Engineer: What is the target?

Analyst: An adenylate cyclase from Streptomycetaceae, possibly just one domain. The site is mostly strands, rich in acidic side chains, with some aliphatic and aromatic ones.

Engineer: The target sequence is MPTETERKYLVSADDPRWRAEVRETRTLRQGYLSPDPACEIRIRVIDDTAAYLTVKGPRDGPTRAEYEYPVPVADALELLGLCGPRVLVKHRHTLPDDWIVDEYAPPHAGLAVAEIEWQGDPATPPPRPPWAGEDITGDRAYSNATLTTSPSP

The starting nanobody, numbered sequentially along its chain, is QVQLVESGGGLVQAGDSLRVSCAGSGFTFSSYNLGWFRQAPGKEREFVASIRTSGRTYYADSVRGRFTISRDNAESMMYLQMNSLKPEDTAVYYCAAMLDLRSGYRDSRRYQYWGQGTQVTVSS

The two are predicted to dock like this:
């Protein structure tokens, strides 16, 4: 069963320490056909060049089943329409050493979240950069599904 | 039109080396994680190796230390150097690409683009 191991951290959107390291930026448009944490279904379109359908199962401790399939971009755009208001836009900045920083568009402007995903022992995350702030891993207030229906925390 | 085209497959003897190549076109090659998968007759397609946009590499345990993946973004090429080949390495080798968004490099279902495959046959 495919699973993910990751950590998420708040970062300052204006912090030059991570901004100076950005290698590439992509625009992610995503919506939720189901926001239910027991069966989350997400559509994501990246720069109008690729799209994915993602299904996530319920969380069992640090693990969560995750199934992710590429879909045609045209189909994904139609499926985003079915998500209704449960949509958001963020700009994903790719940094060295597999770090990313997601910078959210309105209505969540000012929110920036760093993420790292790794293989191996979940108890041994990659070293935290000095610009990575509060660890918000697993905090539902910062889940993307929750952000589509609530103000940012 | 996106294309991935493998080349360099062939028949070799156990212990030999072989290099297979993958040429990409129709997309921004440097923005993609790249991978090699293989499928032997009657078996499921399996992960061999991947290389991220950062240059970080991953290998299946069965090939670690024998195979080396590399990429040349300027030429839009990916390579798999296969040393100390064994009959068990006999398969069709496929190159594949996915956007560099997350881990998942082992999961063939996440790869968006696929080549047609090149046959590698290792005789004993």

Analyst: All structures and binding effects here are computed, not measured. Each design is compared with the template, the best design so far.

Engineer: Take glutamate in place of Asp100 and aspartate in place of Arg106, both in CDR3. Asp100 grazes the target's Thr94, and Arg106 has no steady contact. What happens?

Analyst: This is a better predicted binder and becomes the template. Glu100 still grazes Thr94, Asp106 brushes the target's Gln119, and the binder's Ser54 and Tyr58 gain contacts. The loops may settle differently, but neither substitution can be credited alone.

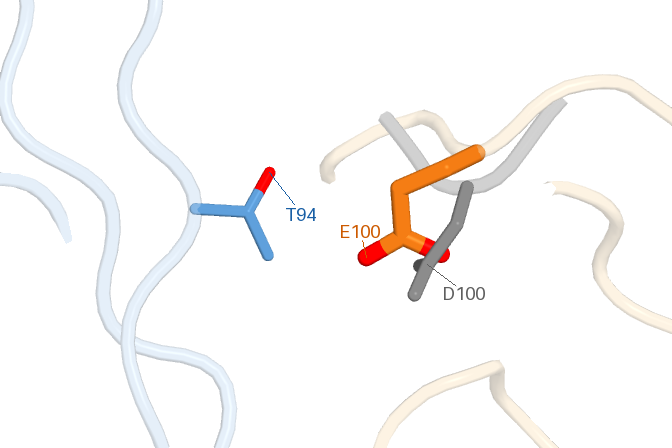
Glutamate in place of Asp100 near Thr94, with the old side chain gray, the new one orange and target residues blue. Throughout, dashed lines are the polar contacts of just the one model drawn; the text follows the consensus of the predictions, so the two can differ.

Engineer: What about phenylalanine in place of Tyr105 and leucine in place of Gln112? In this CDR3 pair, Tyr105 rests on the target's Pro2 and Glu66, hydrogen-bonding to the latter's backbone, while Gln112 meets its Pro70.

Analyst: The pair is predicted to destabilize the complex. Leu112 keeps that contact, but Phe105 moves to the target's Gln119. The binder's Arg110 loses its salt bridge to the target's Glu68, which may contribute.

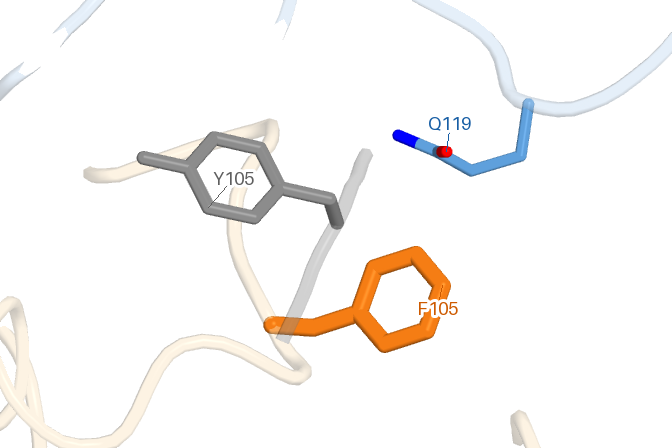
Phenylalanine in place of Tyr105 beside the target's Gln119, with the old binder laid onto the new pose.

Engineer: And glycine in place of Ser103, with histidine in place of Tyr111? Ser103 hydrogen-bonds to the target's Glu66 and, through its backbone, Glu117. Tyr111 skims the target's Pro70.

Analyst: Expect a weaker binder. His111 still skims Pro70, while Gly103 only grazes Glu117. Losing the hydroxyl and loosening the loop could explain it, though histidine may share the blame.

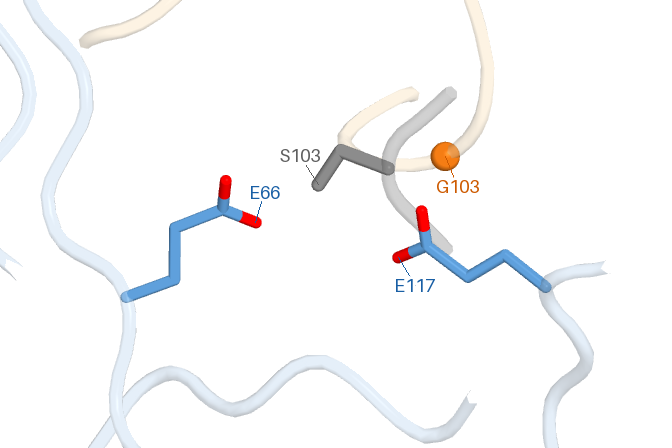
Glycine in place of Ser103, with the target's Glu66 and Glu117.

Engineer: How about histidine in place of CDR2's Tyr58 and arginine in place of Gly104? Tyr58 leans on the target's Gln119, and Gly104's backbone hydrogen-bonds to that residue and Glu117.

Analyst: That is a poorer predicted binder. Arg104 bonds to the target's Gln119 and Thr3 backbone, but the Glu117 bond goes, and His58 has no steady partner. The new contacts apparently fail to repay those losses.

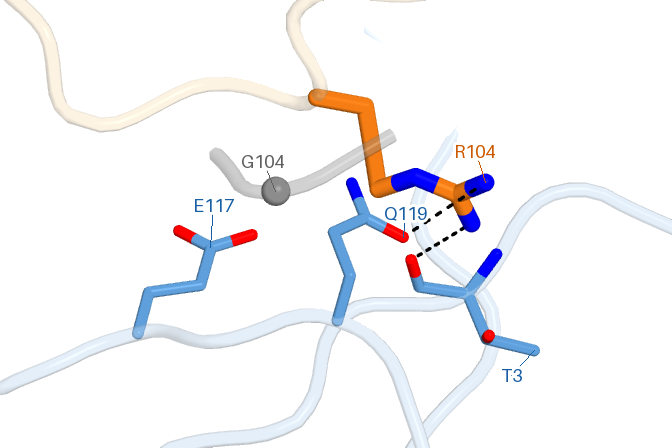
Arginine in place of Gly104, with the target's Thr3, Glu117 and Gln119.

Engineer: Suppose we put leucine in place of Glu100 and glutamine in place of Asp106. The originals only brush the target's Thr94 and Gln119, respectively.

Analyst: The design is expected to be a weaker binder. Leu100 settles against the target's Arg26 and Ile46, and Gln106 still brushes Gln119. Two negative charges disappear, which may matter more than the added packing.

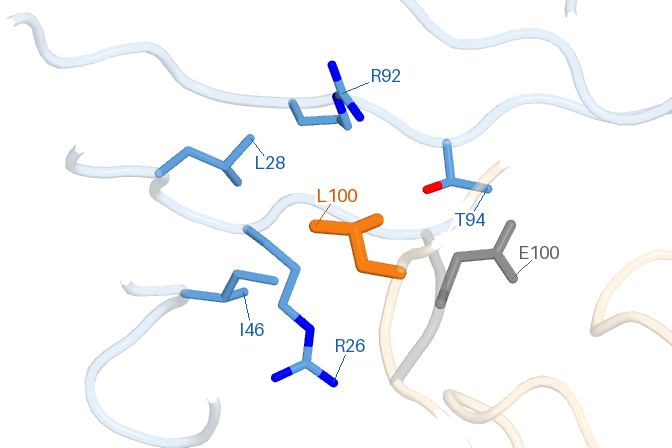
Leucine in place of Glu100 among the target's Arg26, Ile46 and Arg92.

Engineer: What of glutamine in place of Ser103 with phenylalanine in place of Tyr105? Both originals hydrogen-bond to the target's Glu66.

Analyst: Together they are predicted to destabilize the complex. Gln103 bonds to the target's Asp98 and Glu117 backbone, and Phe105 lies against its Gln119. The binder's Ser54, Tyr58 and Arg102 each lose a contact, so the longer glutamine may be displacing neighbors.

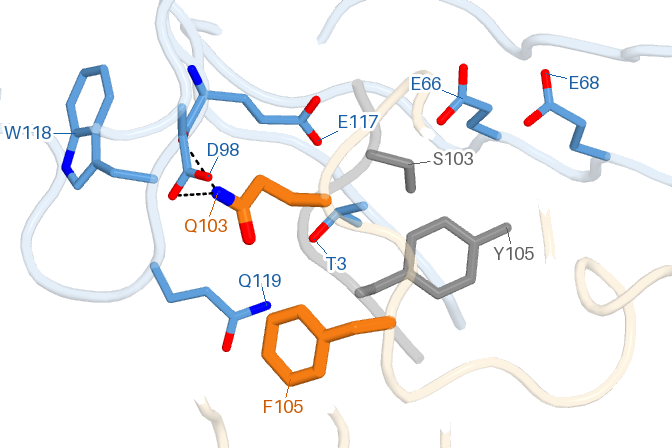
Glutamine in place of Ser103 and phenylalanine in place of Tyr105, with the target's Glu66, Asp98, Glu117 and Gln119.

Engineer: And leucine in place of Gln112 alone, where glutamine rests on the target's Pro70?

Analyst: It makes a poorer predicted binder. Leu112 reaches the target's Tyr52 as well as Pro70, seemingly a good hydrophobic match, while the binder's Tyr58 leaves the target's Gln119. The contacts offer no clear explanation.

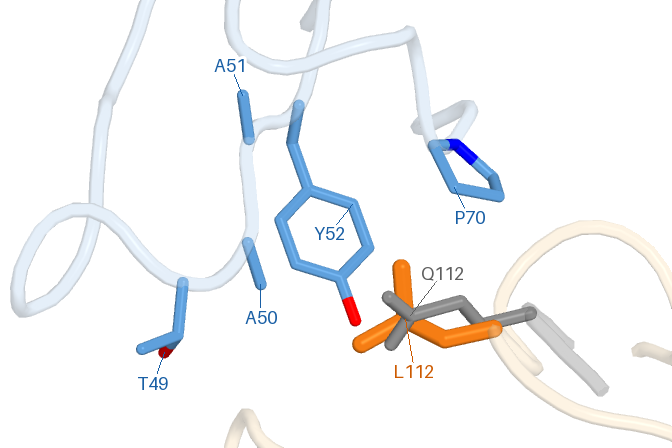
Leucine in place of Gln112 beside the target's Tyr52 and Pro70.

Engineer: Consider arginine in place of Ser54 and asparagine in place of Arg102. Ser54, in CDR2, hydrogen-bonds to the target's Asp98. Arg102 bonds to Asp98's backbone, lies against the target's Ile100 and forms a salt bridge with its Glu117.

Analyst: This is expected to be a much weaker binder, and no reliable pose emerges. Removing a positive charge from that acidic patch is a plausible cause, although Arg54 could also interfere.

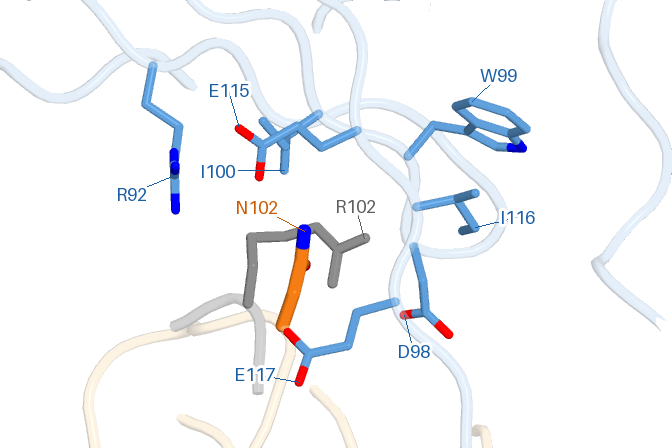
Asparagine in place of Arg102, with the target's Asp98, Ile100 and Glu117.

Engineer: What about serine in place of both Arg52 and Arg109? Arg52, in CDR2, grazes the target's Asp98 and Gln119. Arg109, in CDR3, lies against its Tyr69 and hydrogen-bonds to it.

Analyst: They are predicted to destabilize the complex severely, leaving its geometry uncertain. Serine offers neither arginine's reach nor its charge, which probably matters on this acidic surface. The two effects cannot be separated.

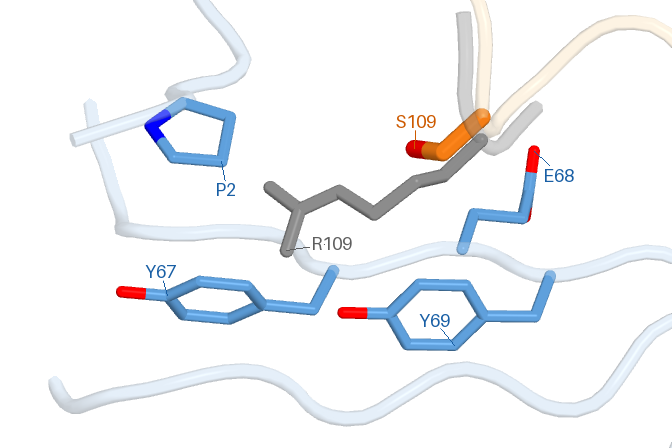
Serine in place of Arg109, with the target's Glu68 and Tyr69.

Engineer: And just phenylalanine in place of Arg52, with its light touch on the target's Asp98 and Gln119?

Analyst: A weaker binder is expected. Phe52 finds no steady partner. Arginine's attraction to the nearby aspartate may count even without close contact.

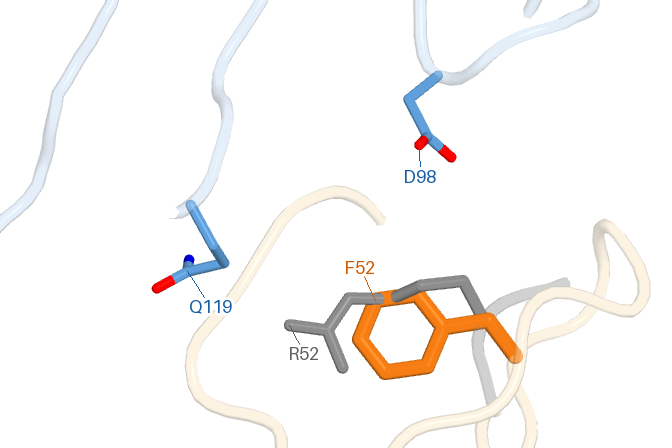
Phenylalanine in place of Arg52, with the target's Asp98 and Gln119.

Engineer: How does leucine in place of Tyr105 fare, given tyrosine's contacts with the target's Pro2 and Glu66?

Analyst: Predicted binding is about unchanged, and the template stays. Leu105 makes no steady contact, and the binder's Ser103 loses a backbone bond. Tyrosine's contacts therefore seem dispensable, so the earlier phenylalanine results cannot simply be blamed on a missing hydroxyl.

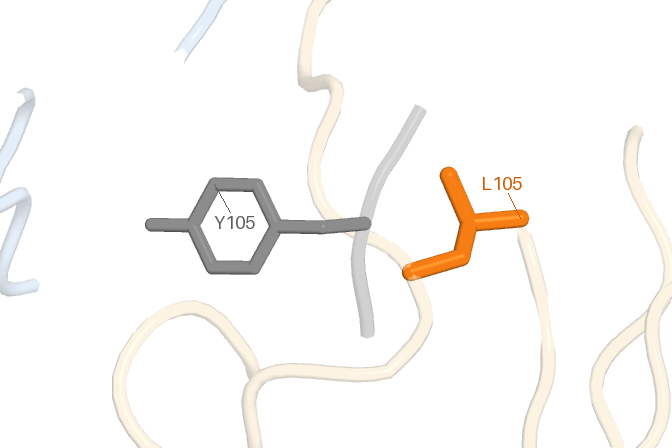
Leucine in place of Tyr105, with the old binder laid onto the new pose.

Engineer: Take alanine in place of CDR3's Met98 with leucine in place of Gln112. Met98 skims the target's Tyr52, and Gln112 meets its Pro70.

Analyst: The combination is predicted to stabilize the complex and becomes the template. Both positions keep their contacts. The binder's Tyr58 and Glu100 now bond to the target's Asp98 and Arg44, respectively, while Ser31 and Ser54 give up some hydrogen bonds. Since leucine alone does worse, alanine makes the difference here, perhaps by giving the loop room to settle.

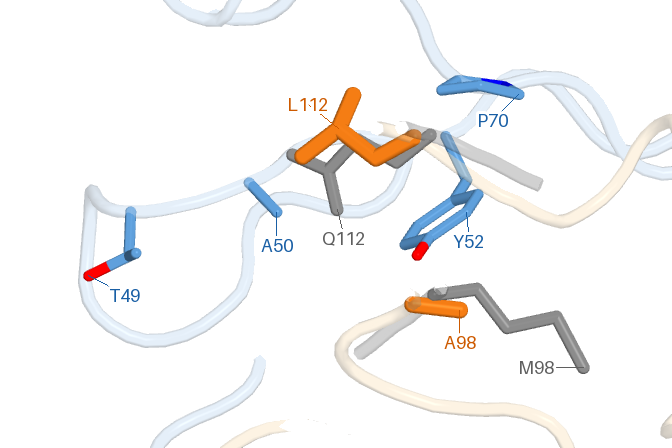
Alanine in place of Met98 and leucine in place of Gln112, with the target's Tyr52 and Pro70.

Engineer: What about aspartate in place of Asn33, a CDR1 residue with no steady target contact?

Analyst: This is expected to be a stronger binder, so it is the new template. Asp33 has no steady contact either, but the backbones of the binder's Leu99 and Arg110 now hydrogen-bond to the target's Tyr52. The binder's Glu100 switches its salt bridge from Arg44 to Arg26. The benefit looks indirect, possibly through positioning CDR3.

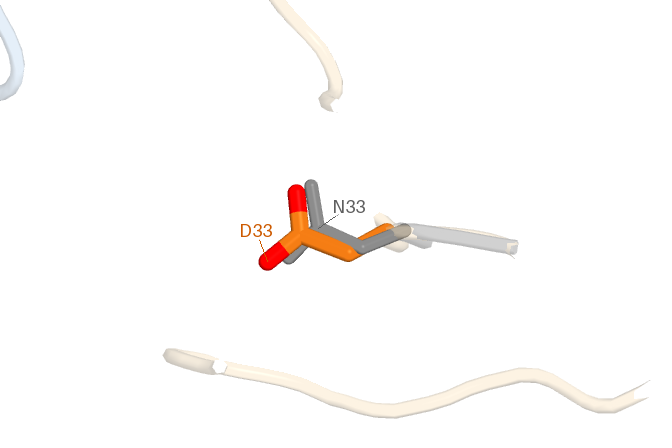
Aspartate in place of Asn33, with no target residue close enough to draw.

Engineer: And isoleucine in place of Leu99 with proline in place of Arg102? Leu99 nestles against the target's Ile46 and Ala50. Arg102 pairs with its Glu115 and Glu117, though close to its Arg92.

Analyst: That is a far poorer predicted binder. Ile99 keeps Ile46 and the backbone bond to Tyr52, while Pro102 merely rests on Glu117. Lost salt bridges and proline's constrained backbone are likely causes, though isoleucine is not cleared.

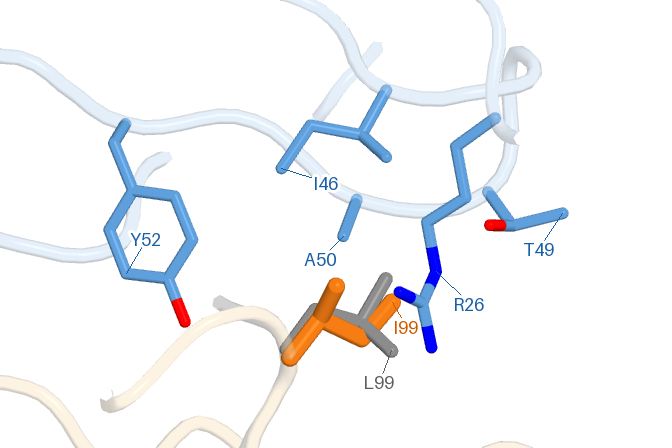
Isoleucine in place of Leu99, with the target's Arg26, Ile46, Ala50 and Tyr52.

Engineer: How about tryptophan in place of Ser54, which now only brushes the target's Arg23?

Analyst: It is expected to bind about as well, so the template stands. Trp54 lies against the target's Thr94, and the binder's Arg56 gains a salt bridge to the target's Asp97. There seems to be room for bulk, without clear reward.

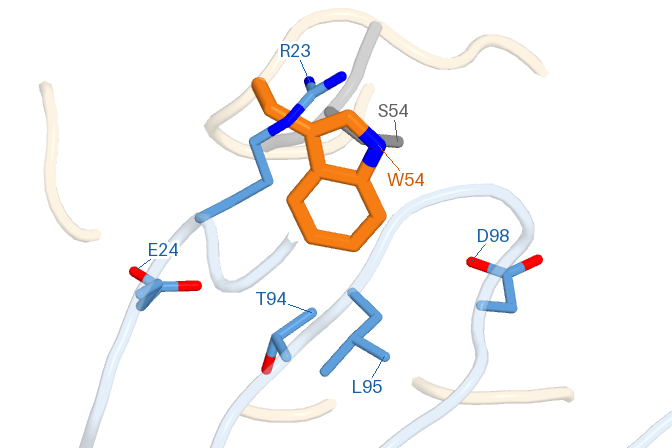
Tryptophan in place of Ser54, with the target's Arg23, Thr94 and Asp98.

Engineer: And isoleucine in place of CDR3's Tyr113, which grazes the target's Thr49?

Analyst: Predicted stability is much the same, and the substitution is not kept. Ile113 has no steady contact, suggesting this position is peripheral.

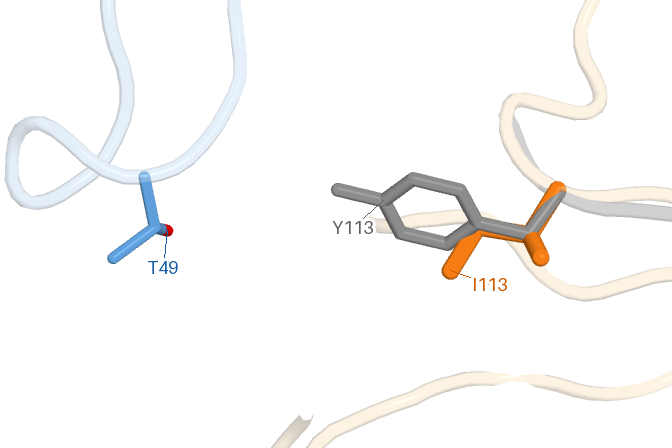
Isoleucine in place of Tyr113 near the target's Thr49.

Engineer: Which design is best overall?

Analyst: The one carrying Asp33, Ala98, Glu100, Asp106 and Leu112. It is a far better predicted binder than the start, with a confidently modelled interface. Its sequence is QVQLVESGGGLVQAGDSLRVSCAGSGFTFSSYDLGWFRQAPGKEREFVASIRTSGRTYYADSVRGRFTISRDNAESMMYLQMNSLKPEDTAVYYCAAALELRSGYDDSRRYLYWGQGTQVTVSS

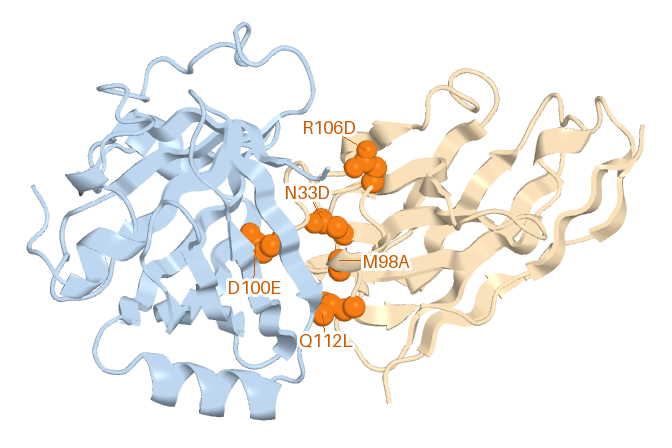
The final complex, with the target pale blue, the binder pale orange and side chains that differ from the start as orange spheres.

Engineer: What does this target want from a binder?

Analyst: The predictions favor arginines facing its acids: Arg102 at the target's Glu115 and Glu117, Arg110 at Glu66 and Glu68, and Arg52 and Arg56 at Asp98. The binder's Arg109 lies against the target's Tyr69. Acids belong in places too, with Glu100 facing the target's Arg26 and Arg92, and Asp33 apparently helping indirectly.

The binder's Leu99 and Leu112 cover the hydrophobic patch formed by the target's Ile46, Ala50, Tyr52 and Pro70, though Leu112 is favored only alongside the small Ala98. Small Ser103 and Gly104 appear to suit the stretch by the target's Glu117 and Gln119, while binder positions 54, 105 and 113 tolerate some change.

The predictions argue against removing Arg52, Arg102 or Arg109, or disturbing Ser103 and Gly104, although most of that evidence comes from paired substitutions. Extra hydrophobic contact alone is no assurance of better predicted binding.